# Swapping interface residues in a minibinder against phosphoglycolate phosphatase

The target was phosphoglycolate phosphatase from Paracoccaceae.

Target sequence: MLPVVFDLDGTLIDSLPDVTKAVNLLLAEEGQPLLPQSVVNTFVGSGEKVLMQRLIAATAFTEADAERLMPRFIAHYKTAALDTRLFPGARSALDRLRAAGVPIGLCTNKPRAPLVPTLEAAGLGDVFGVVVAGDDLPLRKPDPAPLFHCFRALGAETGIYVGDSEVDAETAKRAGVPFVIYVHGIRVSPIEDIPHDVSFEDFAALDEILRTLQT

Starting binder: MEKEELEEFKKRLIENPKDENKRYIIFFEMEKEFKDSDYEKFDKLQELAFNGKWEEFDKLLEKL

The two are predicted to dock like this:
């Protein structure tokens, strides 16, 4: 069986509410207008420095504010992430794949330091055969190297990638592997504009999708 | 959440009907108590707050 590698934020965990909460707590404390979650969605996926740049561009802040705002955003986000939730059916899908003997891995741009407590809070600390964090290797997604590392650690040279974003789609394209996209994740483009082999909105459908791709 | 705590929370929000920033802070001060009590209702309220839909937020809150 081909291994299946997953992205974390926006694929398995519903982290956009956590980011939205943290952004808007910061804005509220600063007396700034709150931002809708649809706007905060456009900030996510490329790390905290890019998030801050996009937040500044969407508000009355300037780049001079970034140094003082970043620690406060991180503090709010860290607290919010301790209560992070799995998307409906995600844990059951992972459990079913494991019970079927499918090797599963995790490939995330999230750094290892925040990753470990996030996985513990989500109940995913013992689920994956390999976990690659954003700072584990010299290169991160959309470079395919972290994904290839996951496949090799799972005993294969290739596999299936499951994600939610433009970064994930580009990673799978560069790796030359099938890409399965979760539609309720964190992206800015319509699904039809993001290259993918299959899309899904309900984790109950994932087993059938993956079985079909194994052929 | 205890009924007395819920009523005090509602009072603080009613006292700040147009101050979205203060309403946002008040809502998340009670987050743990809400989540421990009724996570589904917390989720619905959170979604409304994230989208500035405070009239709908208040209508849902009144049903508690």
């Amino acid at each position: 069986m081909l291994p299946v590698v997953f992205d974390l934020d926006g694929t398995l965990i519903d982290s956009l509410p956590d980011v939205t909460k943290a952004v808007n707590l910061l804005l509220a404390e600063e007396g700034q207008p709150l931002l809708p979650q649809s706007v905060v969605n456009t900030f996510v996926g490329s790390g905290e420095k890019v998030l801050m740049q996009r937040l500044i561009a969407a508000t009355a802040f300037t780049e001079a504010d970034a140094e003082r705002l970043m620690p406060r955003f991180i503090a709010h986000y860290k607290t919010a992430a301790l209560d992070t939730r799995l998307f409906p059916g995600a844990r059951s899908a992972l459990d079913r794949l494991r019970a079927a003997g499918v090797p599963i891995g995790l490939c995330t741009n999230k750094p290892r330091a925040p990753l470990v407590p996030t996985l513990e809070a989500a109940g995913l600390g013992d689920v994956f055969g390999v976990v690659v964090a954003g700072d584990d290797l010299p290169l991160r997604k959309p470079d395919p190297a972290p994904l290839f590392h996951c496949f090799r650690a799972l005993g294969a040279e290739t596999g299936i990638y499951v994600g939610d974003s433009e970064v994930d789609a580009e990673t799978a394209k560069r790796a030359g592997v099938p890409f399965v996209i979760y539609v309720h994740g964190i992206r800015v483009s319509p699904i039809e504009d993001i290259p993918h082999d299959v899309s899904f909105e309900d984790f109950a459908a994932l087993d059938e999708i993956l079985r079909t791709l194994q052929t | 959440m205890e009924k007395e705590e819920l009523e005090e929370f509602k009072k603080r929000l009613i006292e700040n009907p147009k101050d979205e920033n203060k309403r946002y802070i008040i809502f998340f001060e009670m987050e743990k108590e809400f989540k421990d009590s009724d996570y589904e209702k917390f989720d619905k309220l959170q979604e409304l707050a994230f989208n500035g839909k405070w009239e709908e937020f208040d209508k849902l809150l009144e049903k508690l």

All structures and verdicts on binding here came from computer predictions, with nothing measured.

## Mutant 1: N21D and E31K

Swapping N to D at position 21 and E to K at position 31 gave a binder that ranked far worse than the starting design. It could not be placed reliably on the target. Binder N21 had rested on target A28 and hydrogen-bonded to the backbone of Q32, while binder E31 had formed a salt bridge with target K21. Aspartate lacks asparagine's amide donor, and lysine would face a like charge, so either swap could have hurt.

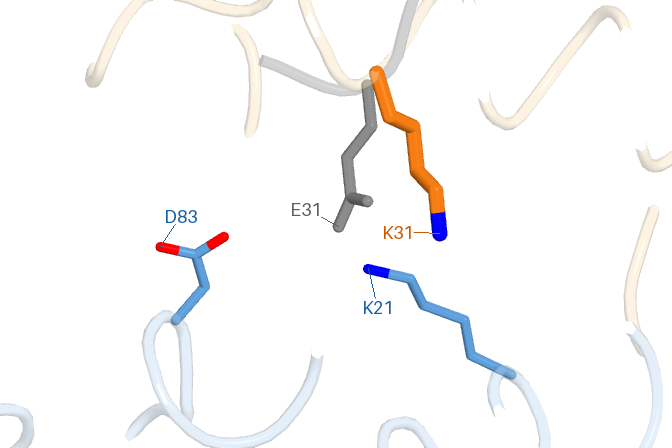
E31K laid onto the earlier pose near target K21 and D83, with the old side chain gray, the new one orange and target residues blue. In every panel, a dashed line is a polar contact in that particular model; the text goes by what most predictions agree on, which may be fewer bonds.

## Mutant 2: D43K

With D to K at position 43, the design was predicted to bind much worse, and its pose became uncertain. The aspartate, on the binder's third helix, had paired with R85 in a target loop. Reversing the charge probably cost the design an attraction it depended on.

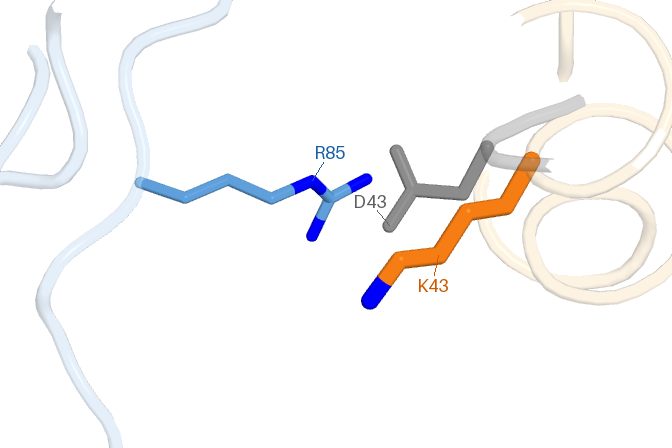
D43K shown with target R85.

## Mutant 3: N21M and Y39P

The pairing of N to M at position 21 and Y to P at position 39 was expected to be a far weaker binder. No dependable complex emerged. Methionine could not reproduce asparagine's hydrogen bond to the target Q32 backbone. Proline removed a tyrosine that had leaned on and hydrogen-bonded to target R85, and it may also have distorted the third helix.

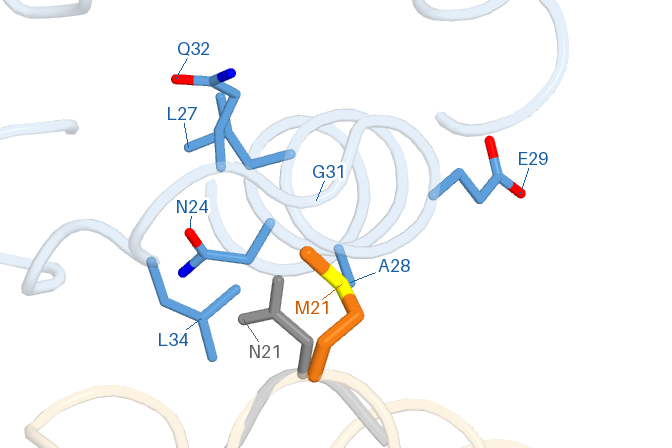
N21M overlaid on the earlier pose, near target A28, G31 and Q32.

## Mutant 4: Y39T

Changing Y to T at position 39 left the ranking about the same, so the starting design remained the current lead. Threonine only grazed target R85, suggesting that the tyrosine's ring and hydrogen bond were dispensable. Shifts elsewhere may have compensated: binder N21, Y24 and F28 reached target G31, A28 and T79, respectively, although binder F50 lost its contact with target P17 and its backbone hydrogen bond to Q37.

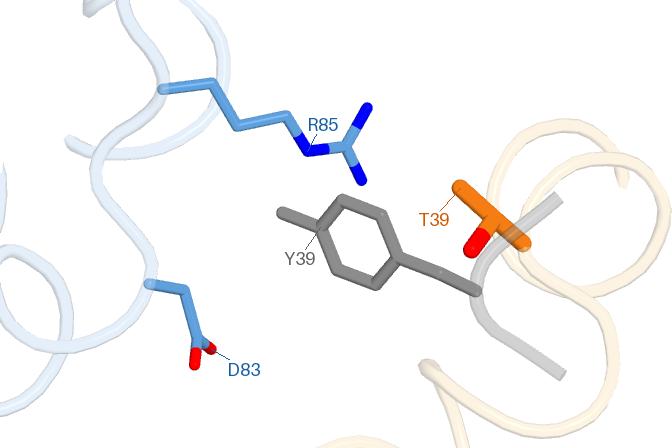
Y39T beside target D83 and R85.

## Mutant 5: Y24W and F28D

Y to W at position 24, together with F to D at position 28, ranked far worse. Both sit on the binder's second helix. The tyrosine had nestled against target N24, L25 and L34 and hydrogen-bonded to the T20 backbone, while the phenylalanine had lain against target K21. Tryptophan may have been too bulky, or aspartate too short and polar, but there was no trustworthy pose to check.

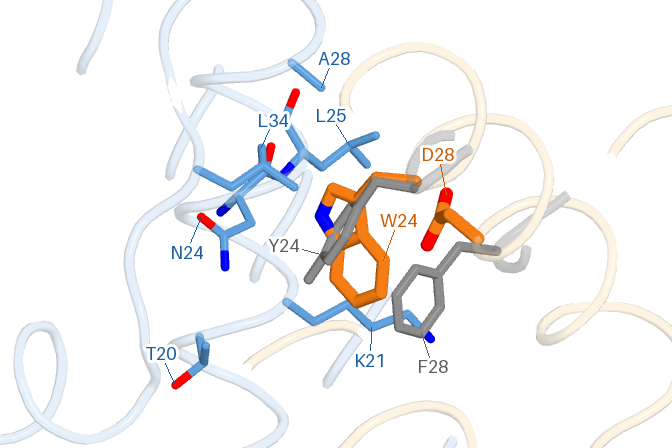
Y24W and F28D with target T20, K21, N24, L25, A28 and L34.

## Mutant 6: N21I and F50Y

A mutant carrying N to I at position 21 and F to Y at position 50 was predicted to bind far worse. Its placement was unresolved. Isoleucine had no amide to offer the target Q32 backbone. Binder F50 had sat among target P17, T20, K21 and Q37, where an added hydroxyl might not have fitted, though neither swap could be blamed individually.

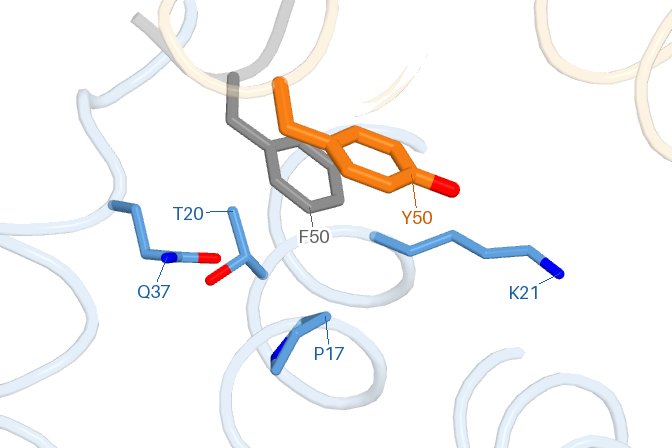
F50Y superimposed on the earlier pose, among target P17, T20, K21 and Q37.

## Mutant 7: I25H and F50Y

Combining I to H at position 25 with F to Y at position 50 produced what was expected to be a much weaker binder. Again, no convincing arrangement was found. Binder I25 had made a nonpolar contact with target A28, which a polar histidine would probably suit less well. F50Y also came under suspicion, but it had not been tested alone.

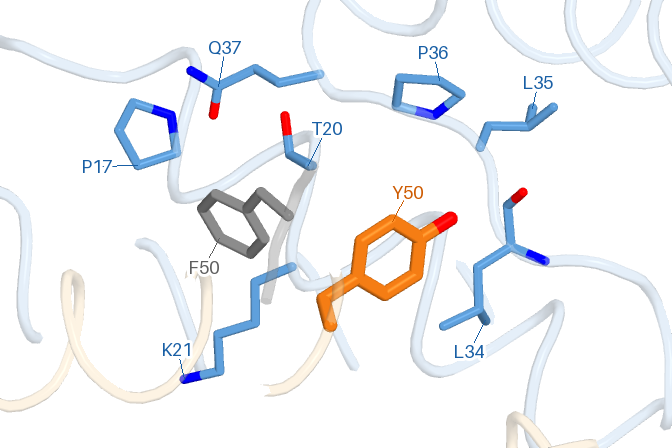
F50Y laid onto the earlier pose, with target P17, T20, K21, L34 and Q37 nearby.

## Mutant 8: E31F and F50R

The ranking was far worse after E to F at position 31 and F to R at position 50. The complex could not be modelled with confidence. The first swap removed the acid that had paired with target K21, and the second put a positive charge near that same lysine. Both plausibly made the binder a poorer electrostatic match.

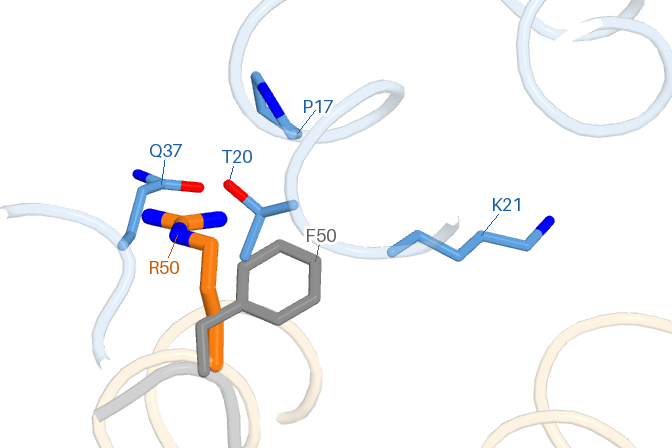
F50R overlaid on the earlier pose beside target P17, T20, K21 and Q37.

## Mutant 9: F50D

F to D at position 50 was predicted to bind better and became the current lead. Aspartate kept the contact with target T20, gave up those with P17, K21 and Q37, and hydrogen-bonded to target N24. A small polar group apparently suited this stretch of target helix better than a ring.

The rest of the interface adjusted too. Binder Q46 settled against target K21, binder I25 reached target E29, and binder E31 no longer sat near the like-charged target D83. On the other hand, binder K35 traded its salt bridge with D83 for an awkward position near K21, and binder Y39 lost its hydrogen bond to target R85.

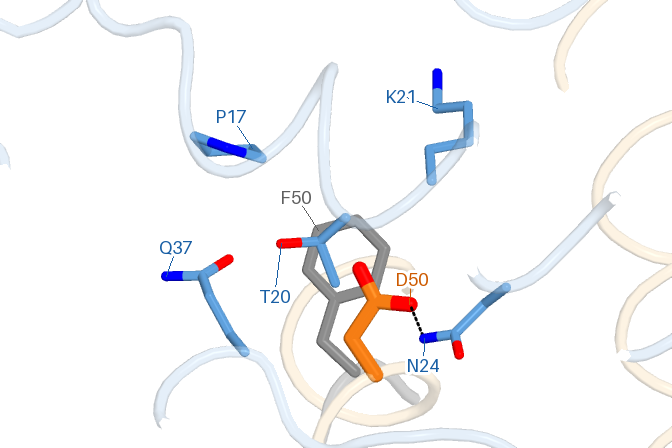
F50D with target P17, T20, K21, N24 and Q37.

## Mutant 10: Y39Q and D43K

Adding Y to Q at position 39 and D to K at position 43 made the design rank worse than the F50D lead. Glutamine made no lasting contact, and lysine merely brushed target D14 and R85. Binder K35 regained its salt bridge with target D83, but this apparently did not offset losing both the ring and the acid that had held R85.

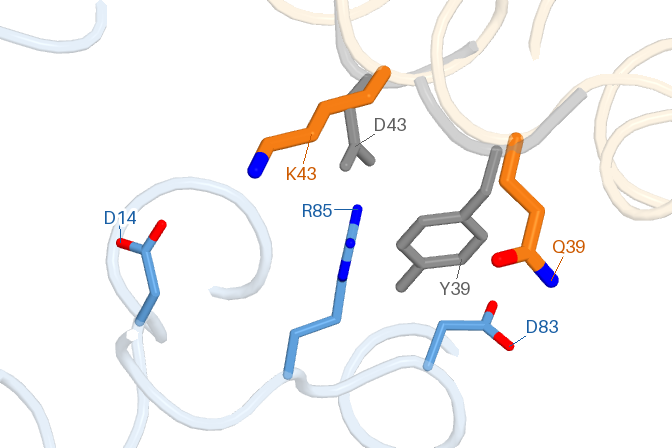
Y39Q and D43K near target D14, D83 and R85.

## Mutant 11: N21Y and Q46I

With N to Y at position 21 and Q to I at position 46, the design was expected to be a far weaker binder. It had no credible pose. Binder Q46 had hydrogen-bonded to target K21 and the P17 backbone, which an isoleucine side chain cannot do. Tyrosine, meanwhile, put a large ring where a compact amide had met target A28 and Q32.

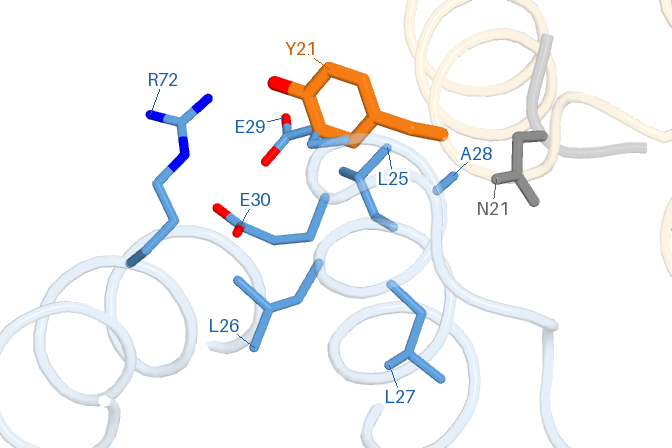
N21Y superimposed on the earlier pose, near target L27, A28, E29 and R72.

## Mutant 12: F28I and D43K

F to I at position 28 plus D to K at position 43 ranked better, and both swaps joined F50D in the current lead. Isoleucine kept the nonpolar contacts with target K21 and L25 but no longer reached T79. Binder K43 had no persistent partner, and binder D36 took over the salt bridge to target R85. Binder K35 also moved clear of target K21, though binder E31 was again near target D83.

The substitute salt bridge may explain why D43K was tolerated here, unlike in mutants 2 and 10. Neither swap was tested alone on the F50D design, so the credit stayed shared.

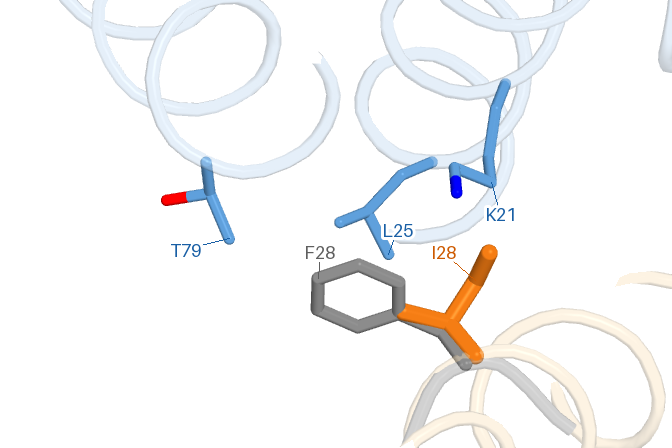
F28I against target K21, L25 and T79.

## Mutant 13: Y39V and D50E

Y to V at position 39 with D to E at position 50 was predicted to bind about as well as the current lead, which was kept. Glutamate preserved the contact with target T20 and the hydrogen bond to N24, so either acid seemed to serve. Valine hardly reached target R85, echoing the tolerated threonine in mutant 4. Binder K35 came up against target D83 and near K21.

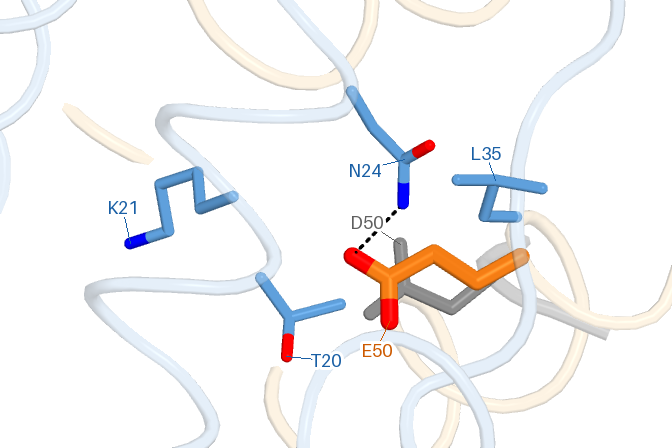
D50E with target T20, K21, N24 and L35.

## Mutant 14: N21E

On its own, N to E at position 21 ranked far worse, leaving no reliable pose. The asparagine had fitted against target A28 and G31 and hydrogen-bonded to the Q32 backbone. Glutamate is longer, charged and unable to donate that kind of bond. This single swap showed that the position was sensitive, and every earlier replacement had also removed the amide.

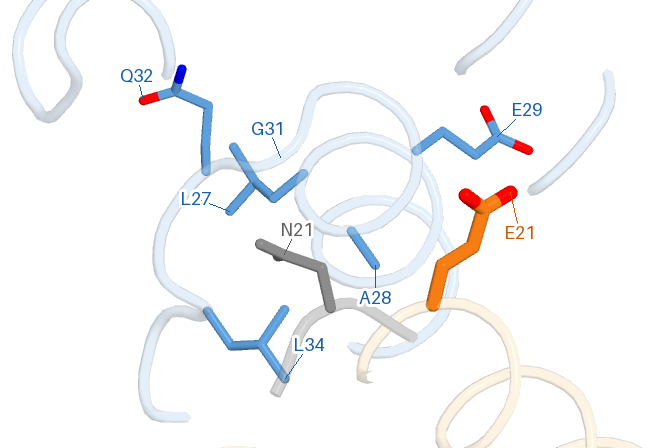
N21E near target A28, E29, G31 and Q32.

## Mutant 15: I25R

A design with I to R at position 25 was expected to be a weaker binder. Arginine still touched target A28 but formed no salt bridge with neighboring E29. Elsewhere, binder D36 lost its bridge to target R85, while binder K35 paired with target D83 and approached K21. The local contact did not explain the drop, but the lost R85 pairing may have contributed.

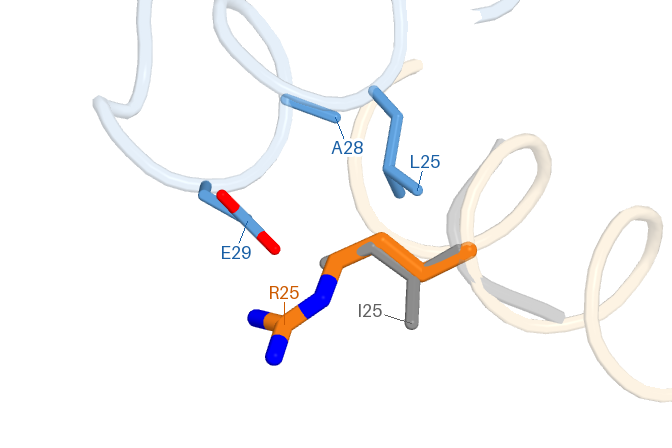
I25R beside target L25, A28 and E29.

## Mutant 16: E20D and D50W

Introducing E to D at position 20 and D to W at position 50 gave a mutant predicted to bind far worse. Its position on the target was unclear. Shortening binder E20 may have loosened its contact with target L34. Tryptophan replaced the acid that had hydrogen-bonded to target N24 and could have crowded T20.

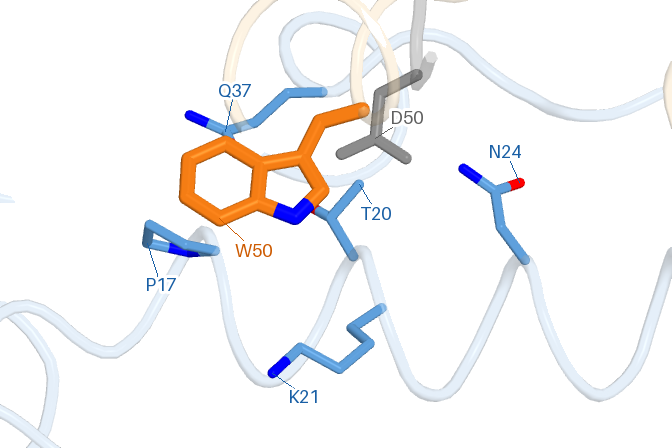
D50W among target P17, T20, K21, N24 and Q37.

## Mutant 17: N21E and D50R

The combination of N to E at position 21 and D to R at position 50 ranked far worse and yielded no dependable pose. Arginine replaced the small acid beside target T20 and N24 with a long, positive side chain. Since N21E alone had already caused a large drop, this said little about the arginine.

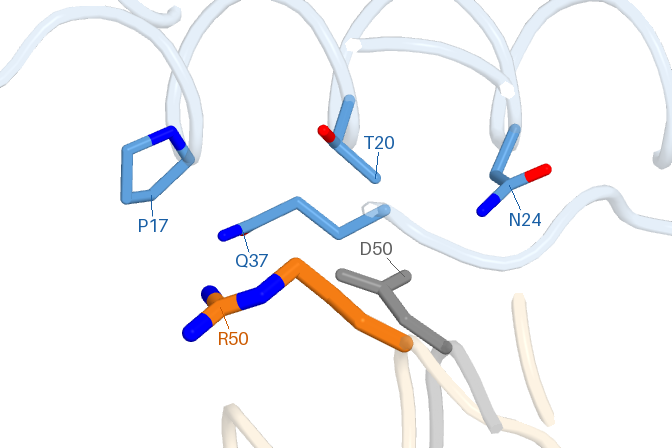
D50R laid onto the earlier pose near target P17, T20, N24 and Q37.

## Mutant 18: E20D and N21I

E to D at position 20 alongside N to I at position 21 was predicted to bind much worse. Aspartate scarcely reached target L34. Isoleucine lay against target A28, G31 and Q32 but lost the backbone hydrogen bond, suggesting that filling the space was not enough. Binder D36 also lost its bridge to target R85, and binder K35 neared target K21, although binder E31 moved away from target D83.

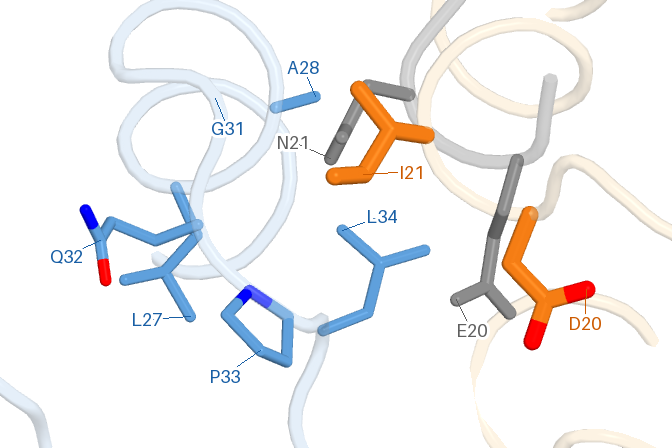
N21I and E20D with target A28, G31, Q32 and L34.

## The best design and what the target favored

Mutant 12, carrying F28I, D43K and F50D, was the best overall. It ranked far better than the start and had a confidently predicted interface.

Final binder: MEKEELEEFKKRLIENPKDENKRYIIFIEMEKEFKDSDYEKFKKLQELADNGKWEEFDKLLEKL

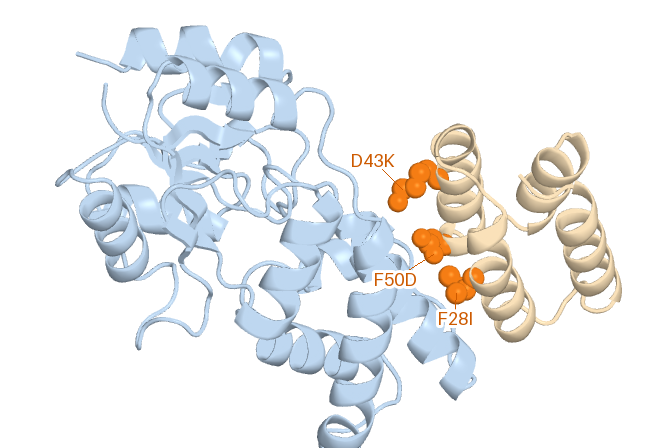
The final complex, with the target pale blue, the binder pale orange and the side chains that differ from the start as orange spheres.

The predictions favored a binder whose second helix laid nonpolar side chains along the target's K21 to A28 stretch: tyrosine at 24 and isoleucines at 25 and 28. Asparagine at binder position 21 tied that helix to the target Q32 backbone, and every mutant that replaced it ranked far worse. Binder E20 on target L34 and binder E31 paired with target K21 also looked worth keeping, though they were changed only alongside other swaps.

On the binder's third helix, the predictions favored an acid at 50 to hydrogen-bond with target N24, glutamine at 46 beside target P17 and K21, and an acid at 36 or 43 to pair with target R85. Binder position 39 tolerated threonine or valine.

The changes to avoid, going by the predictions, were removing the amide at binder position 21, placing arginine at 25, and leaving target R85 without an acidic partner. Tyrosine, tryptophan and arginine at binder position 50 also looked unpromising, although each was seen only with a second swap.